# Editing a minibinder against MoaE

The target is MoaE, a molybdenum cofactor biosynthesis protein from Staphylococcaceae.

Target sequence: MGTYEIIDQPIDVQKYDQLLMTKHGAKVIFTGHVREWTFGHQTSYLEYEAYIDMATKQLEMIGEEVQQKFKGVDVSIVHRIGRLDLTDIAVLIITVSPHRKDCYNANEYVIERIKEVVTIWKKEVYADGEHWVLGQNQYRGEEE

Our starting minibinder, 63 residues long: KSLEELQAENLALGARLMRLLIKKRNAGTGPENAERRARYSEKIRDVKRAMENTFDQIMERLQ

Computed backbone of the complex, before any changes:
């Protein structure tokens, strides 16, 4: 059974890397990191906020989707909130599976679903300004 | 209501929640802003309740 958490401290990958059992033949670890350059802007740091209770439930929902779509895959999902500096891990997704193809596919499915449905917002703080991005997508639209 | 429509609705409610949270944070703490801050808090509670109800429907569809 996987873990689904929103935490406000640095993500310790080894803490969550506990899914593998004797029936598994593959593991995929994805870490999303804060990078310096996004669409020509120089990021100083990111700040994540979340509706924590809802976001946790949404991560659990995505875990259930994985189990239904990818038989035999187990998953853990951890997202960090608060202030993150360059290179910090924002999100950790670990999948384990009997076979590598489903392990990769499930991992990719998770990150795409997080971007689509999870109520986590990021504020990108640039050298010359700041603005909020809704969800995990790279485009915010004309809301402001 | 399809699962896709419910997911879109919940995402839209989340966007509204974030905008309300930003407005409340920016409203200032002076006495003239106290009533405005209270109204934002009320709207935030309502949006959170709506999101929880929508999420329950989403989970029912996934059964």
């Amino acid at each position: 059974m996987g873990t689904y958490e929103i935490i406000d401290q640095p993500i310790d990958v080894q803490k969550y890397d506990q899914l593998l059992m004797t029936k598994h033949g593959a593991k995929v670890i994805f870490t999303g990191h804060v990078r310096e350059w996004t669409f020509g802007h120089q990021t100083s740091y990111l700040e994540y906020e979340a509706y924590i209770d809802m976001a946790t439930k949404q991560l659990e929902m995505i875990g259930e989707e994985v189990q239904q779509k990818f038989k035999g895959v187990d998953v853990s999902i951890v997202h960090r909130i608060g202030r993150l500096d360059l290179t910090d891990i924002a999100v950790l997704i670990i999948t384990v599976s009997p076979h590598r193809k489903d392990c990769y596919n499930a991992n990719e499915y998770v990150i795409e679903r997080i971007k689509e449905v999870v109520t986590i917002w990021k504020k990108e703080v640039y050298a010359d300004g700041e603005h909020w991005v809704l969800g995990q997508n790279q485009y915010r639209g004309e809301e402001e | 209501k399809s699962l896709e429509e419910l997911q879109a609705e919940n995402l839209a409610l989340g966007a509204r929640l974030m905008r309300l949270l930003i407005k409340k944070r920016n409203a200032g703490t002076g006495p003239e802003n106290a009533e405005r801050r209270a109204r934002y808090s009320e709207k935030i509670r309502d949006v959170k309740r709506a999101m929880e109800n929508t999420f329950d429907q989403i989970m029912e569809r996934l059964q």

The site on MoaE runs from a helix bearing M54, K57, Q58 and M61, past the loop residues Y51 and T119, to strands carrying E49, W121 and W132. The binder meets it with two helices. Nothing here is measured: every structure and every effect on binding is a prediction.

Each step edits the current lead, the best binder so far, which is initially the starting design.

## Q7→K, A27→V, K48→E, M51→Q

Say we engineer these four edits into the binder: gain, loss, or no real change? A large predicted loss. The variant finds no reliable placement on MoaE. Binder residues Q7 and A27 had little or no contact, but K48 lay against target Y51, and M51 nestled among target Y51, M54 and T119. Polar glutamine may suit that greasy patch poorly, though four simultaneous edits leave the cause open.

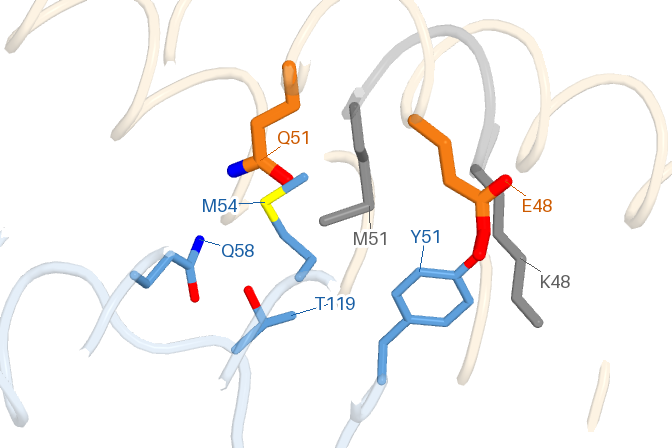
M51→Q and K48→E near target Y51, M54 and T119, with old side chains gray, new ones orange and target residues blue. Dashes in these pictures mark polar contacts in a single prediction; the text counts only contacts that most of the models share.

## G14→Y, R25→W, M51→F, F55→G

Is this variant a stronger binder than the current lead? No, it is predicted to be far weaker, and its position is uncertain. Glycine removes the binder's F55 ring from target M54, K57, Q58 and M61, and tryptophan cannot reproduce R25's salt bridge to target E49. The rings added at binder positions 14 and 51 may also crowd the interface.

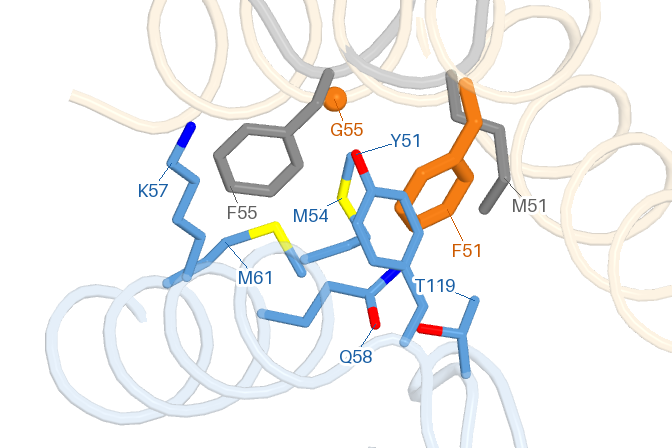
F55→G and M51→F overlaid on the earlier pose, with target Y51, M54, K57 and M61.

## F55→K, M59→L

Does this pair improve binding over the current lead? No, predicted binding declines sharply, again without a dependable pose. Both original side chains touched target M61. Leucine keeps position 59 hydrophobic, so the likelier culprit is the charged lysine replacing a broad aromatic face.

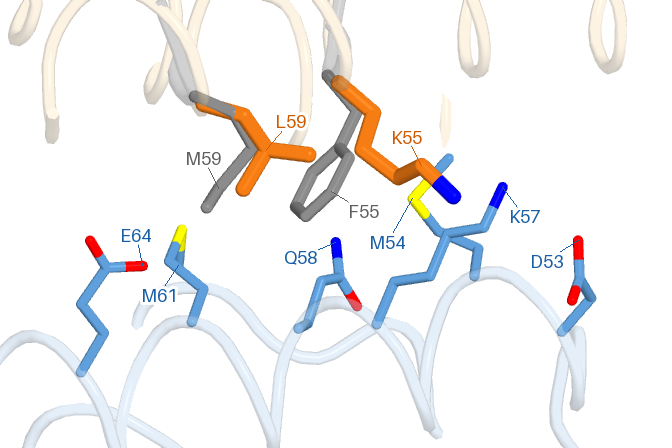
F55→K and M59→L overlaid on the earlier pose, with target M54, K57, Q58 and M61.

## Q7→F, A15→V, I22→M, L62→K

Suppose we build in these four: gain, loss, or neither? A predicted gain. Where binder Q7 only grazed the target, F7 rests against M61 and V117. V15 reaches target Y139, M22 keeps the contact with W132, and K62 stays on M61 while adding a salt bridge to E65. Together these seem to outweigh binder M18 losing target W132 and L134. All four carry forward.

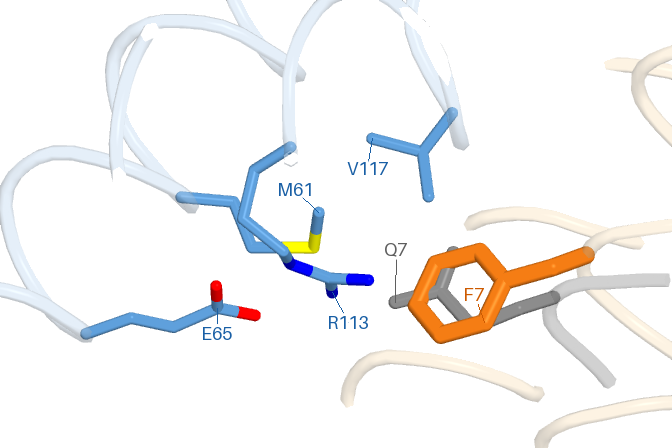
Q7→F beside target M61, R113 and V117.

## L11→I, K48→V, E52→L, I58→L

Is this version stronger than the current lead? No, the model makes it much weaker and cannot place it with confidence. Binder L11 had touched target V117, K48 lay on Y51, and I58 merely brushed M61. The clearest chemical cost is at position 52, where leucine cannot make glutamate's hydrogen bond to target Y51, though it may not be the only cost.

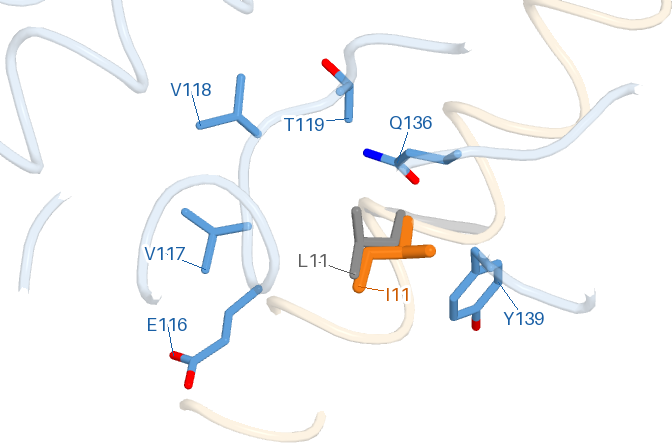
L11→I overlaid on the earlier pose, near target E116, V117 and T119.

## R25→P, F55→L

Has binding improved with these two? No, it is expected to fall steeply. Binder P25 gives up the salt bridge to target E49, and proline tends to disrupt a helix. L55 still touches target M54 and K57 but no longer reaches Q58 or M61. Both ends of the interface lose something.

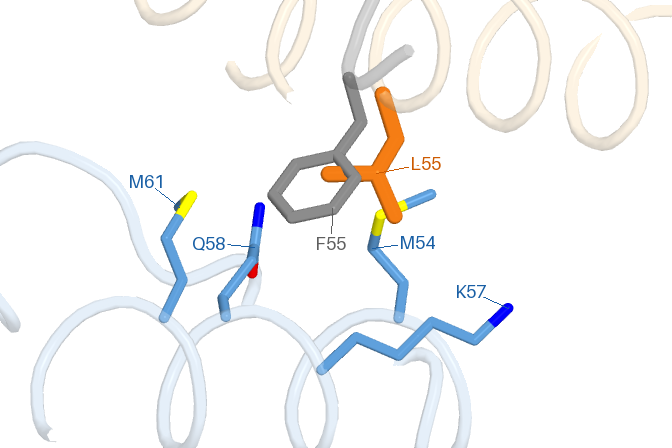
F55→L against target M54, K57, Q58 and M61.

## F7→L, F55→W, M59→I

Say we make these three edits: gain, loss, or no real change? A predicted loss. Binder L7 only skims target M61 and V117, and I59 loses M61, while W55 keeps all four of phenylalanine's partners. Thinner coverage of M61 is a plausible explanation, although tryptophan may also fit less well.

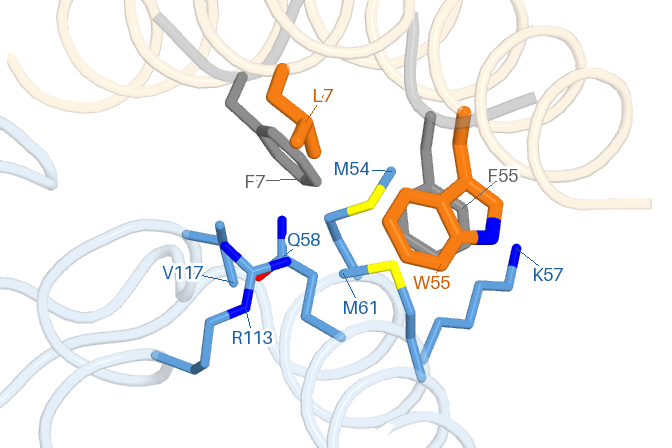
F55→W and F7→L around target M54, Q58, M61 and V117.

## F7→Y, L11→R, V15→L, E52→D

Is this a stronger binder than the current lead? No, it is predicted to be about equivalent. Binder Y7 keeps target V117 and trades M61 for a hydrogen bond to R113. R11 leaves V117 and just brushes E116, while L15 stays on Y139. The shorter D52 loses target M54 but preserves the hydrogen bond to Y51. The lead is unchanged.

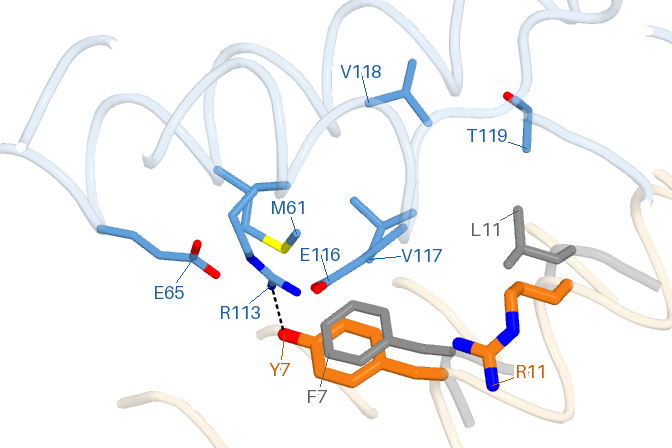
F7→Y and L11→R near target M61, R113, E116 and V117.

## M18→W, R19→H, K48→L

Do these edits improve binding? No, computed binding declines greatly. Binder W18 keeps target W121 and exchanges E49 for W132, H19 loses arginine's faint contacts, and L48 still touches Y51. Elsewhere, however, binder M51 loses its contact with target Y51 and E52 loses its hydrogen bond to it. The edits may shift how the whole binder sits.

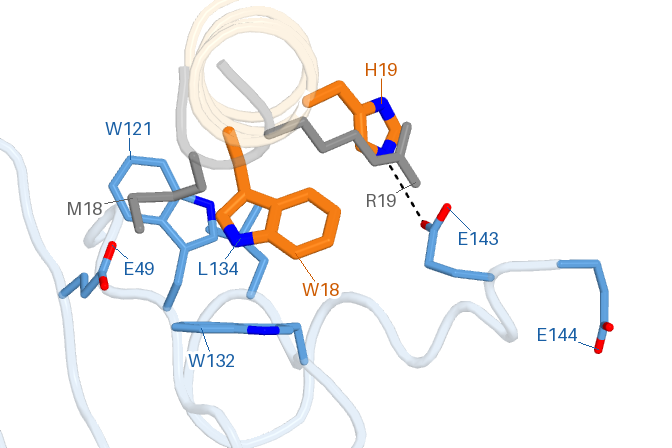
M18→W and R19→H near target E49, W121, W132 and L134.

## E52→Q, F55→Y, I58→V

With these three, should we expect gain, loss, or neither? The prediction is a loss. Binder Q52 hydrogen-bonds to target K57 instead of Y51. Y55 bonds to the K57 backbone but lets go of Q58 and M61, and V58 stays marginal. The new hydrogen bonds apparently do not repay the contacts surrendered.

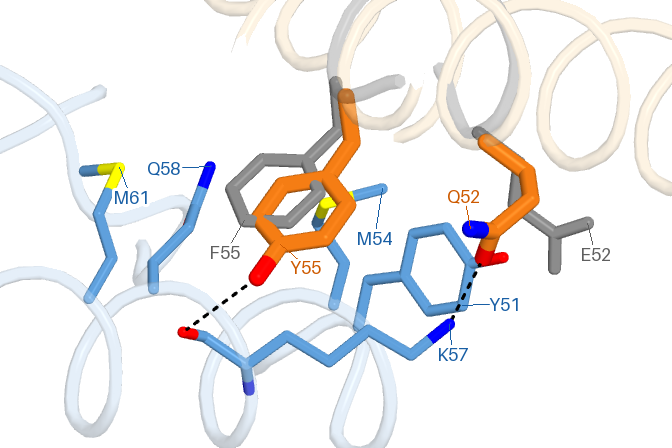
F55→Y and E52→Q with target Y51, K57, Q58 and M61.

## L11→R, G14→A

Is this variant stronger than the current lead? Yes, it is predicted to be stronger. Binder R11 again leaves target V117 for a light touch on E116, and A14, like glycine, only grazes T119 and W121. The new contacts are elsewhere: binder L17 and L21 settle against target W121. Alanine favors a helix more than glycine does and may steady this stretch, but neither edit is tested alone. Both are kept.

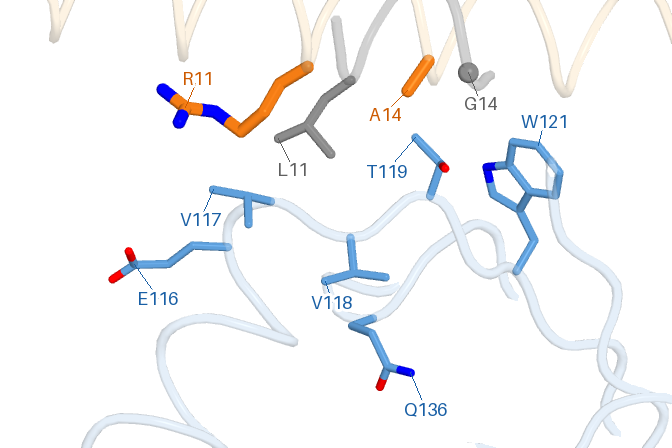
L11→R and G14→A near target E116, V117, T119 and W121.

## L17→S, K23→N, K48→H, F55→Y

Does this set improve on the current lead? No, modelled binding declines heavily. Binder L17 bridged target Y51 and W121, and small, polar serine reaches neither. N23 loses target E143 and E144, and Y55 again misses Q58 and M61. H48 stays on target Y51, but binder M51 leaves it. The loss of so much hydrophobic contact probably matters most.

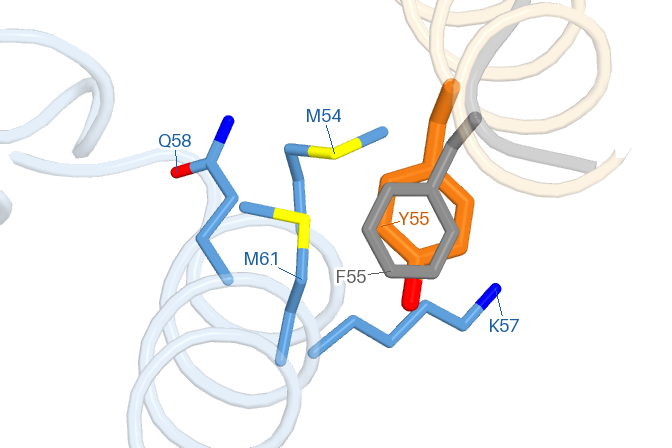
F55→Y beside target M54, K57, Q58 and M61.

## V15→L, M51→L, E52→D, K62→M

Say we introduce these four: gain, loss, or no real change? No real change is predicted. Binder L15 loses target Y139, L51 keeps Y51 and T119 but not M54, and D52 maintains the hydrogen bond to Y51. M62 gives up the salt bridge to target E65, while binder N10 gains hydrogen bonds to Q58 and the V117 backbone. These changes may cancel, and none is kept.

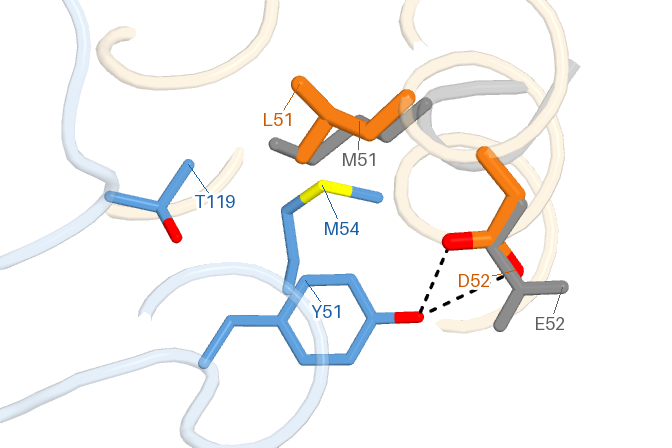
M51→L and E52→D with target Y51, M54 and T119.

## F7→W, L17→Y, I58→V

Is this binder stronger than the current lead? No, it is predicted to be much weaker. Binder W7 still touches target M61 and V117, Y17 still spans Y51 and W121, and V58 remains peripheral. Binder L21 does lose target W121, and K62 lies less closely against E65. Larger rings may nudge the helices, but the contacts do not explain so large a drop.

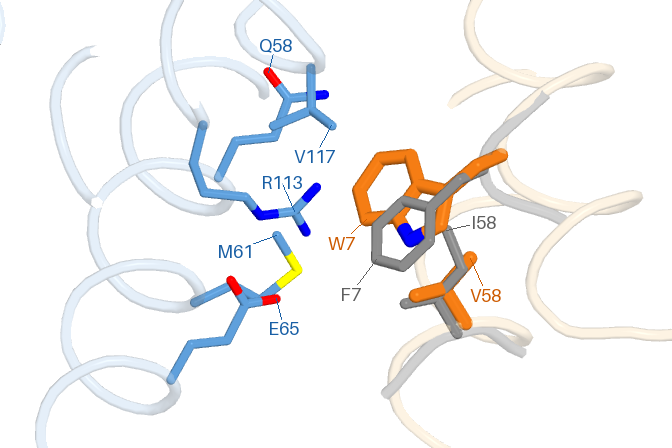
F7→W and I58→V near target Q58, M61 and V117.

## R16→M, L17→F, K48→V, F55→W

Has binding improved here? No, the predicted decline is large. Binder position 16 stays off the target, and V48 and W55 keep their predecessors' partners. F17 holds target Y51 but loses W121, which binder L21 also leaves, and binder M51 loses target M54. Serine, tyrosine and phenylalanine at position 17 have all accompanied large losses, suggesting that leucine's shape suits it.

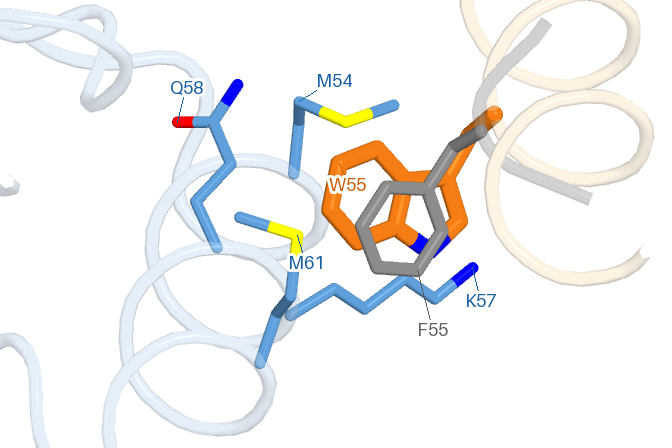
F55→W against target M54, K57, Q58 and M61.

## L21→H, K48→E, M51→L

Suppose we engineer in these three: gain, loss, or neither? A predicted gain. Binder H21 stays against target W121, E48 against Y51, and L51 against Y51 and T119, though no longer M54. Binder R25 adds a salt bridge to target E47, and N10 hydrogen-bonds to Q58 and the V117 backbone. That pair of bonds also appeared with M51→L before, so leucine may help seat the binder, though it brought no overall gain then. All three carry forward.

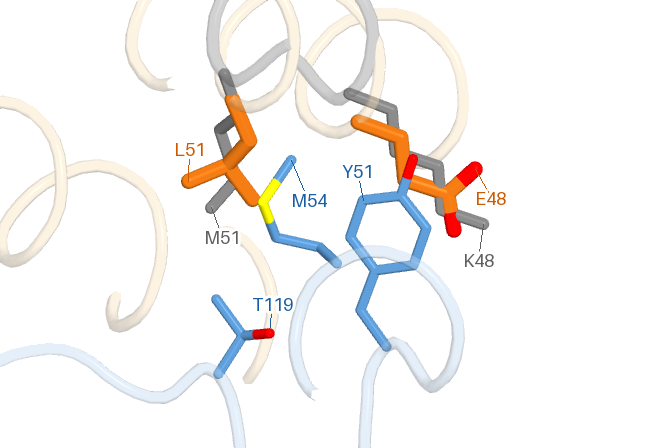
M51→L and K48→E with target Y51, M54 and T119.

## M22→I, E48→K

Is a variant with these two starting residues restored any stronger? No, it is predicted to be equivalent. Binder I22 still touches target W132, K48 still touches Y51, and M18 and R19 pick up Y139. Either charge seems acceptable at position 48, so K48→E probably explains neither the preceding gain nor the opening loss. The current lead stands.

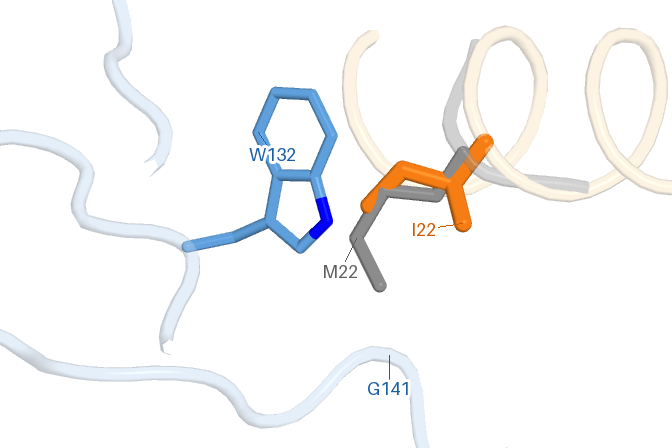
M22→I near target W132 and G141.

## M22→V, E52→D

Does this pair improve binding? No, predicted binding is on a par with the current lead, which stays. Binder V22 keeps target W132 and adds Y139. D52 retains both the hydrogen bond to target Y51 and the contact with M54. Each edit preserves the chemistry of its position, which may be why shortening is tolerated.

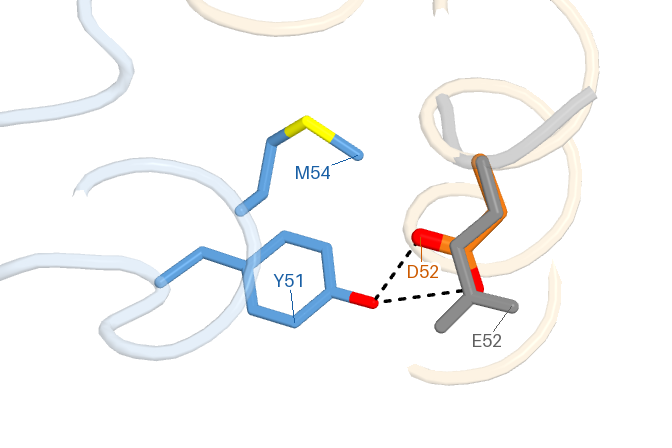
E52→D beside target Y51 and M54.

## What MoaE wants from a binder

The best design overall carries Q7→F, L11→R, G14→A, A15→V, L21→H, I22→M, K48→E, M51→L and L62→K. It is predicted to bind far better than the start, through a confidently modelled interface.

Its sequence: KSLEELFAENRALAVRLMRLHMKKRNAGTGPENAERRARYSEKIRDVERALENTFDQIMERKQ

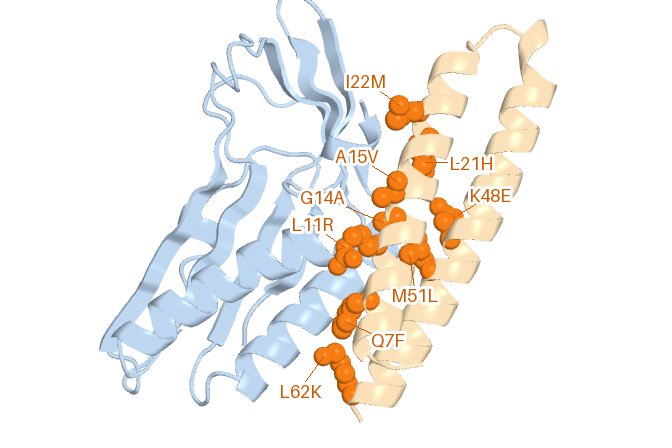
The final complex, with the target pale blue, the binder pale orange and side chains that differ from the start as orange spheres.

Because edits came in groups, advice on single positions is inference. The predictions favor phenylalanine at binder position 55, spanning target M54, K57, Q58 and M61; every variant replacing it fared worse. They also favor phenylalanine, or perhaps tyrosine, at 7 beside target V117, and methionine at 59 on M61. Target Y51 and W121 suit flexible hydrophobic partners: leucine at binder position 17, methionine at 18, and leucine or methionine at 51. Methionine, isoleucine or valine at 22 can cover target W132.

Around this core, the predictions favor an acid at binder position 52 for target Y51, arginine at 25 for E47 and E49, asparagine at 10 for Q58 and the V117 backbone, and lysine at 62 for E65. Alanine at 14 may steady the helix, and position 48 accepts either charge. They disfavor proline at 25, large rings at 14, 17, 18 or 51, polar replacements in the hydrophobic core, and anything that breaks the hydrogen bond to target Y51.